Side-chain replacements in a minibinder against a bacterial cyclophilin-like protein

The target was a bacterial cyclophilin TM1367-like domain-containing protein.

Target sequence: MPTEIVVIVGEMRLAGFLGDSPTAKALAAALPITGKAQLWGEEIYFPVPQVVADLDDTAAVTVNVGDLGYWPSGRAFCIFFGLTPGSVPGEIRPASAVNLVGRLDGDPCCLKLVPAGATVRVERR

Starting binder sequence: GKLSAEEIAAENVAKFEDIMRDFLKRYKRQYGEDASLEFAKLSYKDNAEFFANQARKQMRKRGVSEEEIDAFVAEMDKAMKEIFEELVREYLQ

In silico complex, binder last:
Amino acid sequence: MPTEIVVIVGEMRLAGFLGDSPTAKALAAALPITGKAQLWGEEIYFPVPQVVADLDDTAAVTVNVGDLGYWPSGRAFCIFFGLTPGSVPGEIRPASAVNLVGRLDGDPCCLKLVPAGATVRVERR
Amino acid sequence: GKLSAEEIAAENVAKFEDIMRDFLKRYKRQYGEDASLEFAKLSYKDNAEFFANQARKQMRKRGVSEEEIDAFVAEMDKAMKEIFEELVREYLQ
């Protein structure tokens, strides 16, 4: 059963879900999670040190706009909303392989306004 | 055509090298002296694990024994480590 979530940054509220993979379930069990936005191009990530997971069957080296990820070595929740420094047109490449753990429901383009250091919170909805 | 286990290993190492080279080149270009070896090592660790896992899956589909798979992946891990060390010397030093 997917877990319905909301990503909160300042006044922005973005609905989405976490899937049923082992990593997604571990993240769902840890909600709410919060951290300070780190930026990698048009990707926000923040540490979730209480969640430890290895790469699972959702692991990918390319992602899509709206994907949510978990980066094992960084113990970080990742939100993809556009091109990263390593990307090519039509192909978003995170810095490192991530587990794909969910998606945002709508267009995440508003996240392009989020500065580094902004508080990001993810809660059950 | 179908790839041998040796070709599967080589193809995955080549993909690892391509992705890591592109990442380190662009990371250094964007961050200059602020590009950190620590961040690069985290990227290496997860990317290497990903391509090793891909190779294992592909070899299992071909019916390669677990003993042979382990041997090929050990050689892949060694090759990917050497590649990463070369790329660090090229781009971060």

All structures and changes in binding described here were computed predictions, and none was checked by measurement.

The first design carried F39Q, which reduced predicted binding relative to the start. On the binder's second helix, the phenylalanine had rested against target W71 and A95, whereas glutamine only grazed W71. A polar amide was probably a poor substitute for a nonpolar ring beside that tryptophan. The start remained the incumbent, the best design so far.

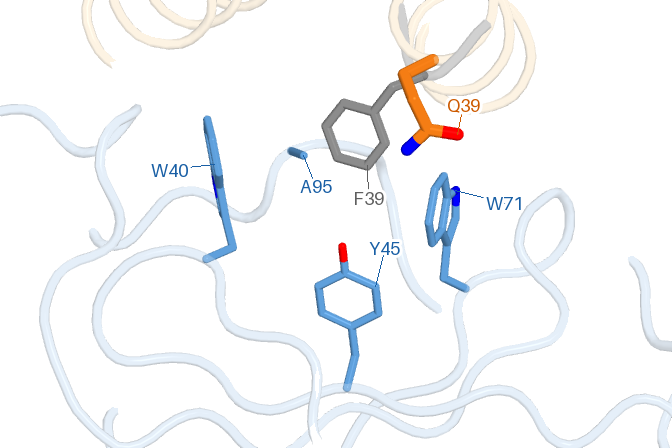
F39Q beside target W40, Y45, W71 and A95, with the old side chain gray, the new one orange and target residues blue. Here and below, any dashes link polar atoms that lie close in one sampled model; the discussion ignores those that don't recur across predictions.

L42N+D46Q ranked far worse. Binder L42 had lain against target W71 and S73, while D46 had hydrogen-bonded to both and touched P72. The variant could not be placed reliably on the target, so its contacts were unknown, and neither replacement could be blamed alone.

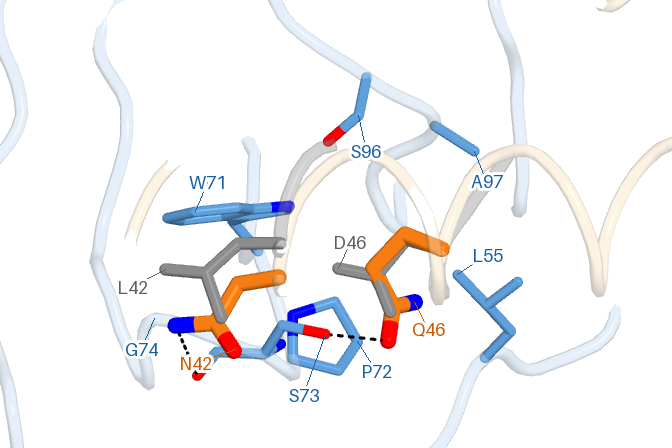
L42N+D46Q with nearby target residues, including W71, P72 and S73.

S43V+E49Q came out ahead in the prediction and became the incumbent. Serine had hydrogen-bonded to the backbone of target A95. Valine instead fitted against W71, A95 and S96, keeping the backbone hydrogen bond to S96, while position 49 touched target L55 both before and after. Nearby, binder D46 gained packing against W71 and N47 bonded to the A95 backbone, although F39 lost touch with A95. Better nonpolar packing at position 43 was a plausible cause, but the removal of a charge at 49 could also have contributed.

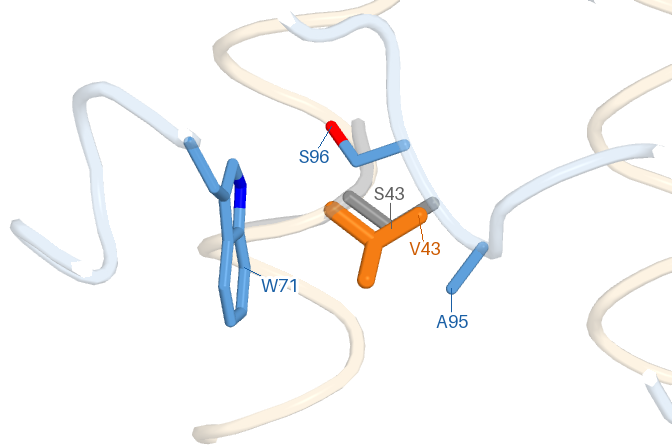
S43V among target W71, A95 and S96.

With L42H+F51I, predicted binding was greatly reduced. The binder's leucine had met target W71 and S73, and its phenylalanine had met V61. The design made one nonpolar side chain more polar and shrank the other, but it yielded no dependable model of the complex to show which mattered.

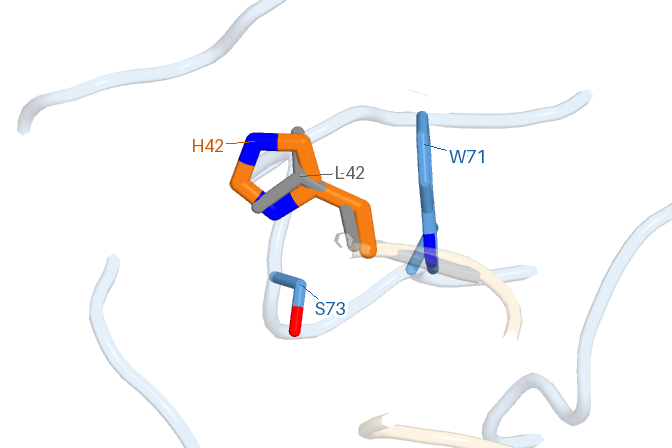
L42H next to target W71 and S73.

D46V fell far behind the incumbent in the prediction. Aspartate had hydrogen-bonded to the side chains of target W71 and S73 and to the S73 backbone. Valine still found neighbours in target L55, S73, S96 and A97, but its side chain could not accept hydrogen bonds. Nonpolar contact apparently could not make up for leaving those donors without their partner.

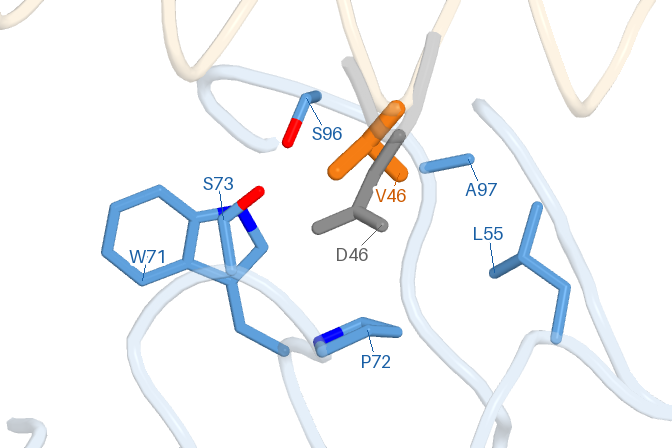
D46V surrounded by target L55, W71, P72, S73, S96 and A97.

D22K, on the binder's first helix, was predicted to improve binding and was carried forward. Aspartate had formed a salt bridge with target R93. Lysine leaned against target V88 and brought its positive charge close to that arginine, which would ordinarily be unfavorable. The hydrocarbon stretch of lysine may have gained more from V88 than the salt bridge had offered, though the contacts did not fully explain the result.

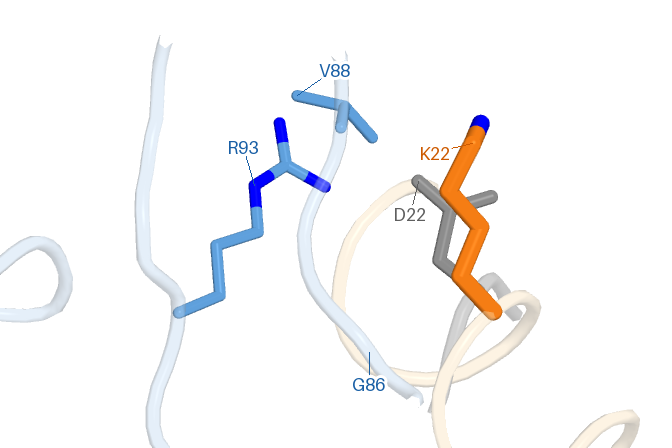
D22K near target G86, V88 and R93.

I19F+N47D left predicted binding essentially unchanged, and the incumbent stayed. Phenylalanine kept the isoleucine's contacts with target V61 and R93 and also reached T62. Aspartate kept the asparagine's hydrogen bond to the target A97 backbone but lost the bond to A95, perhaps for want of an amide donor, along with the contact with S96. The two effects may have cancelled, or both may have been small.

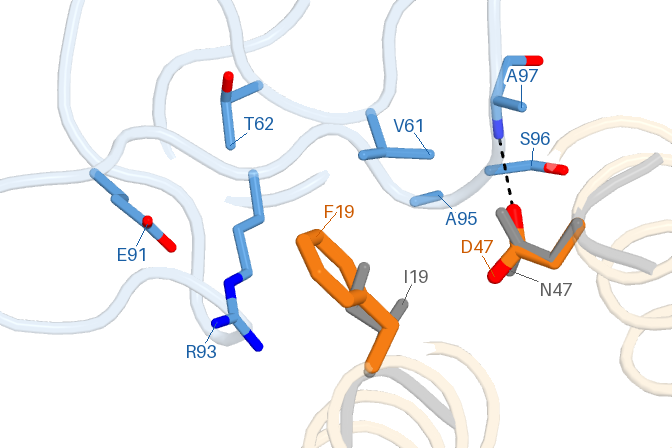
I19F+N47D with target residues including V61, T62, R93, A95 and A97.

L42R was predicted to impair binding severely. Where leucine had sat against target W71 and S73, arginine merely brushed S73 and S96. A long, charged side chain was probably ill suited to the space beside the tryptophan, where it would have had to shed water without finding an opposite charge.

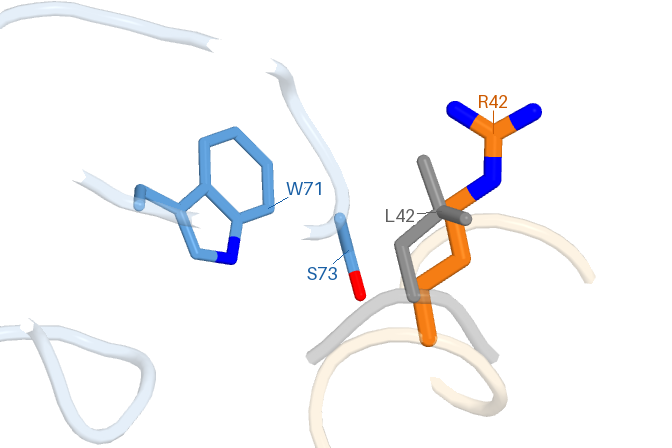
L42R alongside target W71 and S73.

D46A ranked far worse than the incumbent. Alanine lacked the carboxylate that had bonded to target W71 and S73, and no trustworthy bound arrangement emerged. Taken with D46V, this suggested that the trouble lay in losing the aspartate's hydrogen bonds, since a smaller nonpolar residue also fared badly.

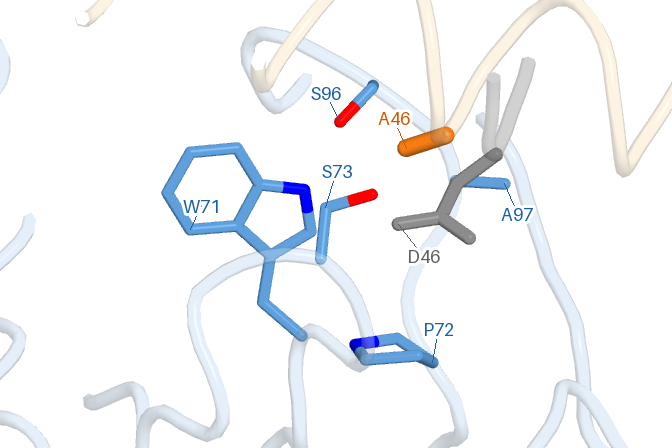
D46A with target W71, P72, S73, S96 and A97.

F50A sharply reduced predicted binding. The binder's phenylalanine had spanned target A59, A60, V61 and A97, a patch of small nonpolar side chains on loops. The variant's position on the target was uncertain, but a methyl group could hardly have covered the same surface as the ring.

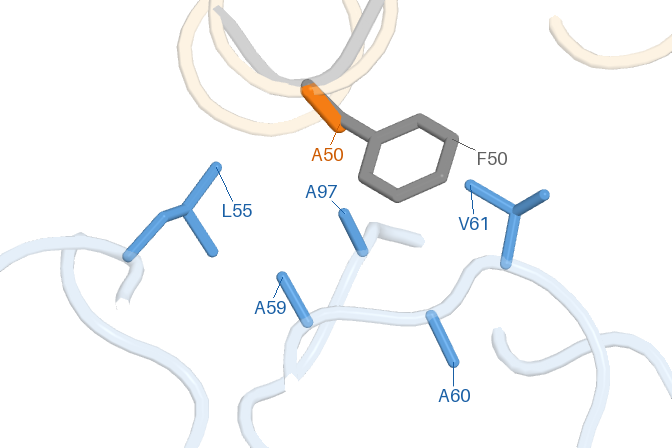
F50A, laid onto the earlier design's pose, with target L55, A59, A60, V61 and A97.

R26A ranked better and joined the incumbent. Arginine had touched target P85 and hydrogen-bonded to the backbone of P85 and S87. Alanine gave up those bonds, stayed against P85 and gained contact with target W40. Holding a flexible, charged side chain in place may have cost more than its hydrogen bonds returned, while a nonpolar one suited the tryptophan and proline.

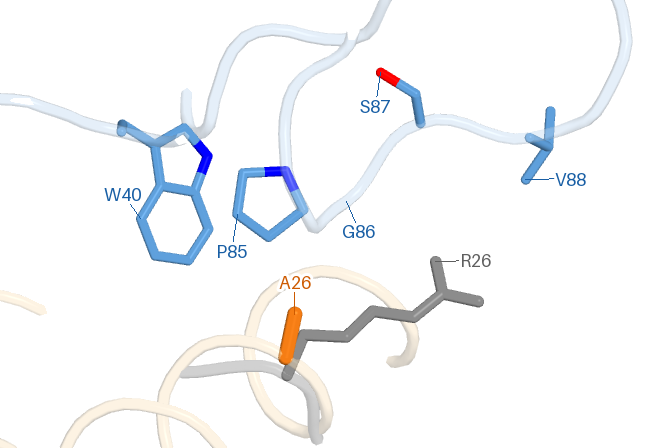
R26A beside target W40 and the loop from P85 to V88.

F50L came out far behind in the prediction. Of the target patch that phenylalanine had covered, leucine reached only V61. The binder's first helix also sat differently: D18 lost a salt bridge to target R93, I19 left V61 and R93, and binder Q30 and Y31 bonded to the backbone of target L39. Being nonpolar was evidently insufficient at position 50, where the broad ring may have helped to seat the whole binder.

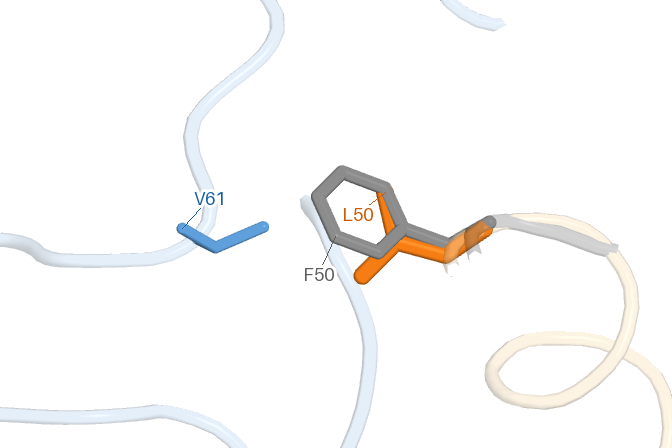
F50L near target V61, with the old binder laid onto the new pose.

After F39M, predicted binding was about the same, so phenylalanine was retained. Methionine lay against target W71 as the ring had done. Set beside the earlier glutamine result, this implied that the position needed nonpolar contact but did not require an aromatic side chain.

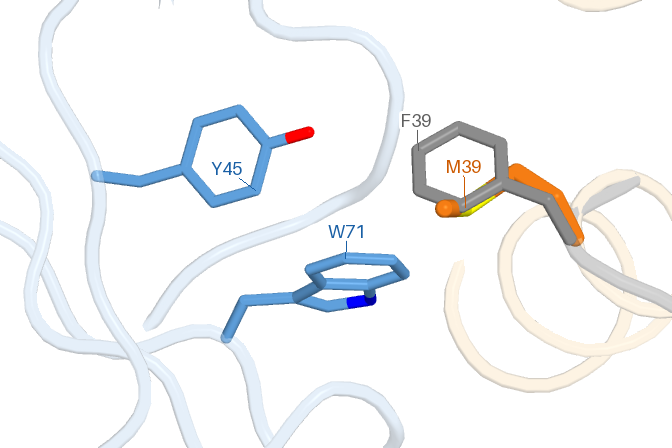
F39M beside target Y45 and W71.

A26M ranked level with the incumbent and was not kept. Methionine preserved the alanine's contact with target P85 but lost the one with W40. The position thus tolerated a longer nonpolar side chain, and the earlier gain from R26A probably owed more to removing arginine than to small size or to touching W40.

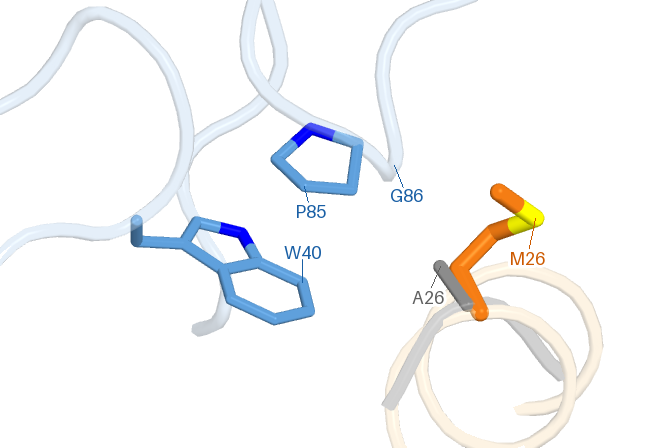
A26M with target W40, P85 and G86.

L42I made no clear difference to predicted binding, and leucine stayed. Isoleucine only skimmed target W71 and S73, which leucine had contacted more fully. Binder V43 also lost contacts with W71 and S96, while D46 gained a hydrogen bond to target S96, possibly in compensation. Since looser packing was tolerated here, the large penalty for L42R more likely came from charge or length than from lost contact alone.

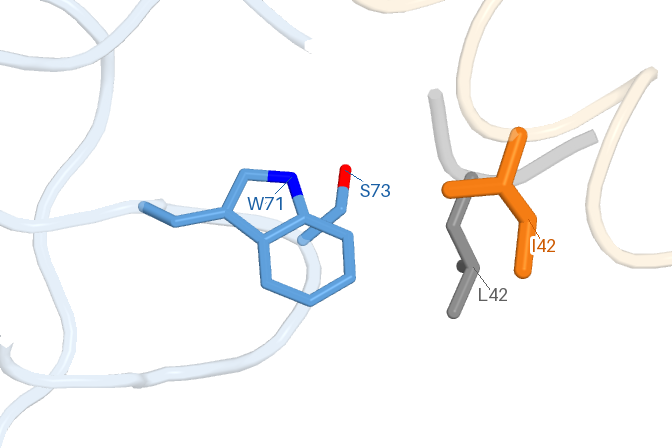
L42I with target W71 and S73.

Predicted binding was effectively unchanged by K57Q, which was not carried forward. The binder's lysine had formed a salt bridge with the target's D57, and glutamine made no lasting contact with the target. That ion pair seemed to contribute little, as often happens when water competes for both charges.

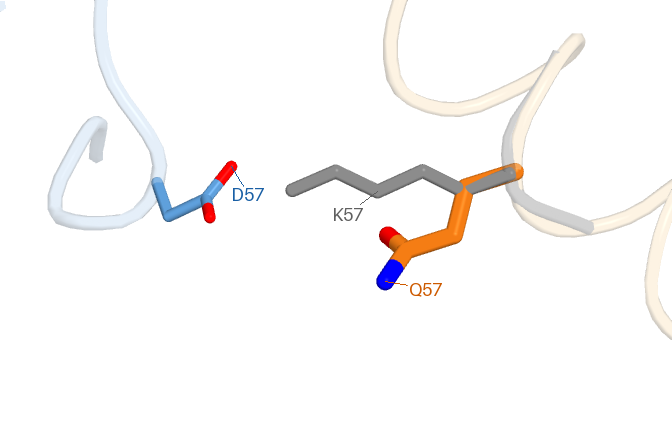
The binder's K57Q near the target's D57.

V43Y was predicted to impair binding. Tyrosine contacted target W71, A95 and S96 just as valine had, and the backbone hydrogen bond to S96 survived. However, binder F39 lost its contact with W71. The larger ring may have crowded this neighbour, one helical turn away, without reaching any new partner of its own.

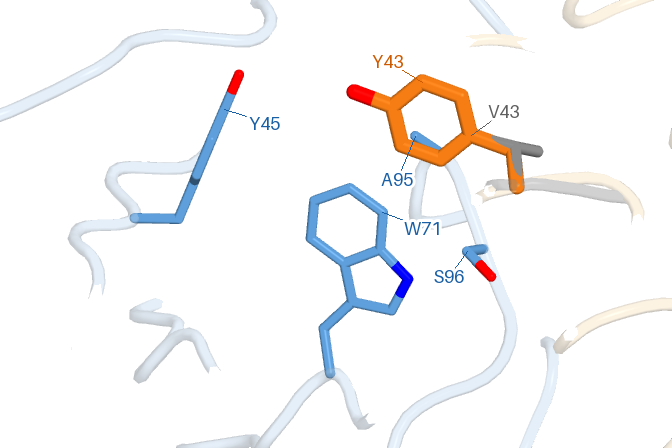
V43Y among target Y45, W71, A95 and S96.

F39L+F50I ranked far worse. Leucine at position 39 still met target W71, but isoleucine at 50 kept only V61 and lost A59, A60 and A97. The contacts of the binder's first helix rearranged just as they had with F50L. That resemblance pointed toward position 50, although neither of these replacements was tested alone.

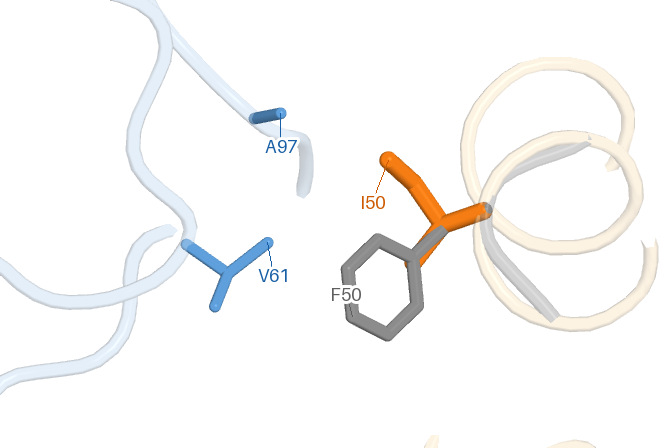
F50I near target V61 and A97, with the old binder laid onto the new pose.

The best design overall combined D22K+R26A+S43V+E49Q. It ranked far better than the start, and its interface was predicted with confidence.

Final binder sequence: GKLSAEEIAAENVAKFEDIMRKFLKAYKRQYGEDASLEFAKLVYKDNAQFFANQARKQMRKRGVSEEEIDAFVAEMDKAMKEIFEELVREYLQ

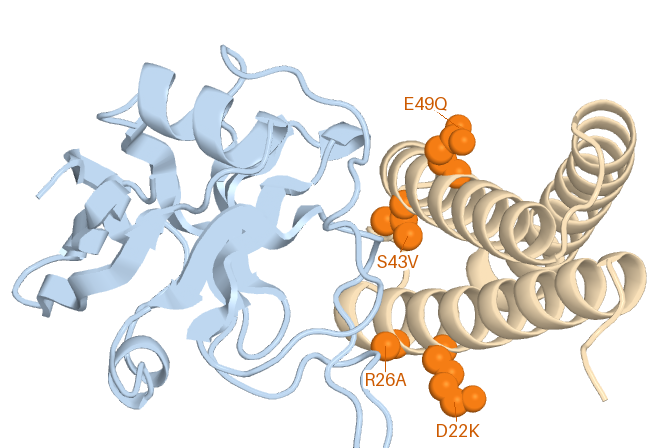
The whole final complex, with the target pale blue, the binder pale orange and the side chains that differ from the start as orange spheres.

Against this target, the predictions favored a binder anchored by two residues on its second helix: an aspartate at 46 to hydrogen-bond with target W71 and S73, and a phenylalanine at 50 to cover target A59, A60, V61 and A97. Around target W71 they favored nonpolar side chains, with phenylalanine or methionine at binder position 39, leucine or isoleucine at 42, and a compact valine at 43, which arrived together with glutamine at 49. On the first helix they preferred lysine to aspartate at 22, beside target V88, and alanine or methionine to arginine at 26, beside target P85. Binder F23 and Y27 lay against target W40 but were never varied.

The choices to avoid, by the same predictions, were a smaller aliphatic residue at 50, loss of the aspartate at 46, arginine at 42, glutamine at 39 and a bulky tyrosine at 43. The salt bridges from binder positions 22 and 57 appeared dispensable, so the modelled preference was for well-fitted nonpolar side chains around a precisely placed aspartate.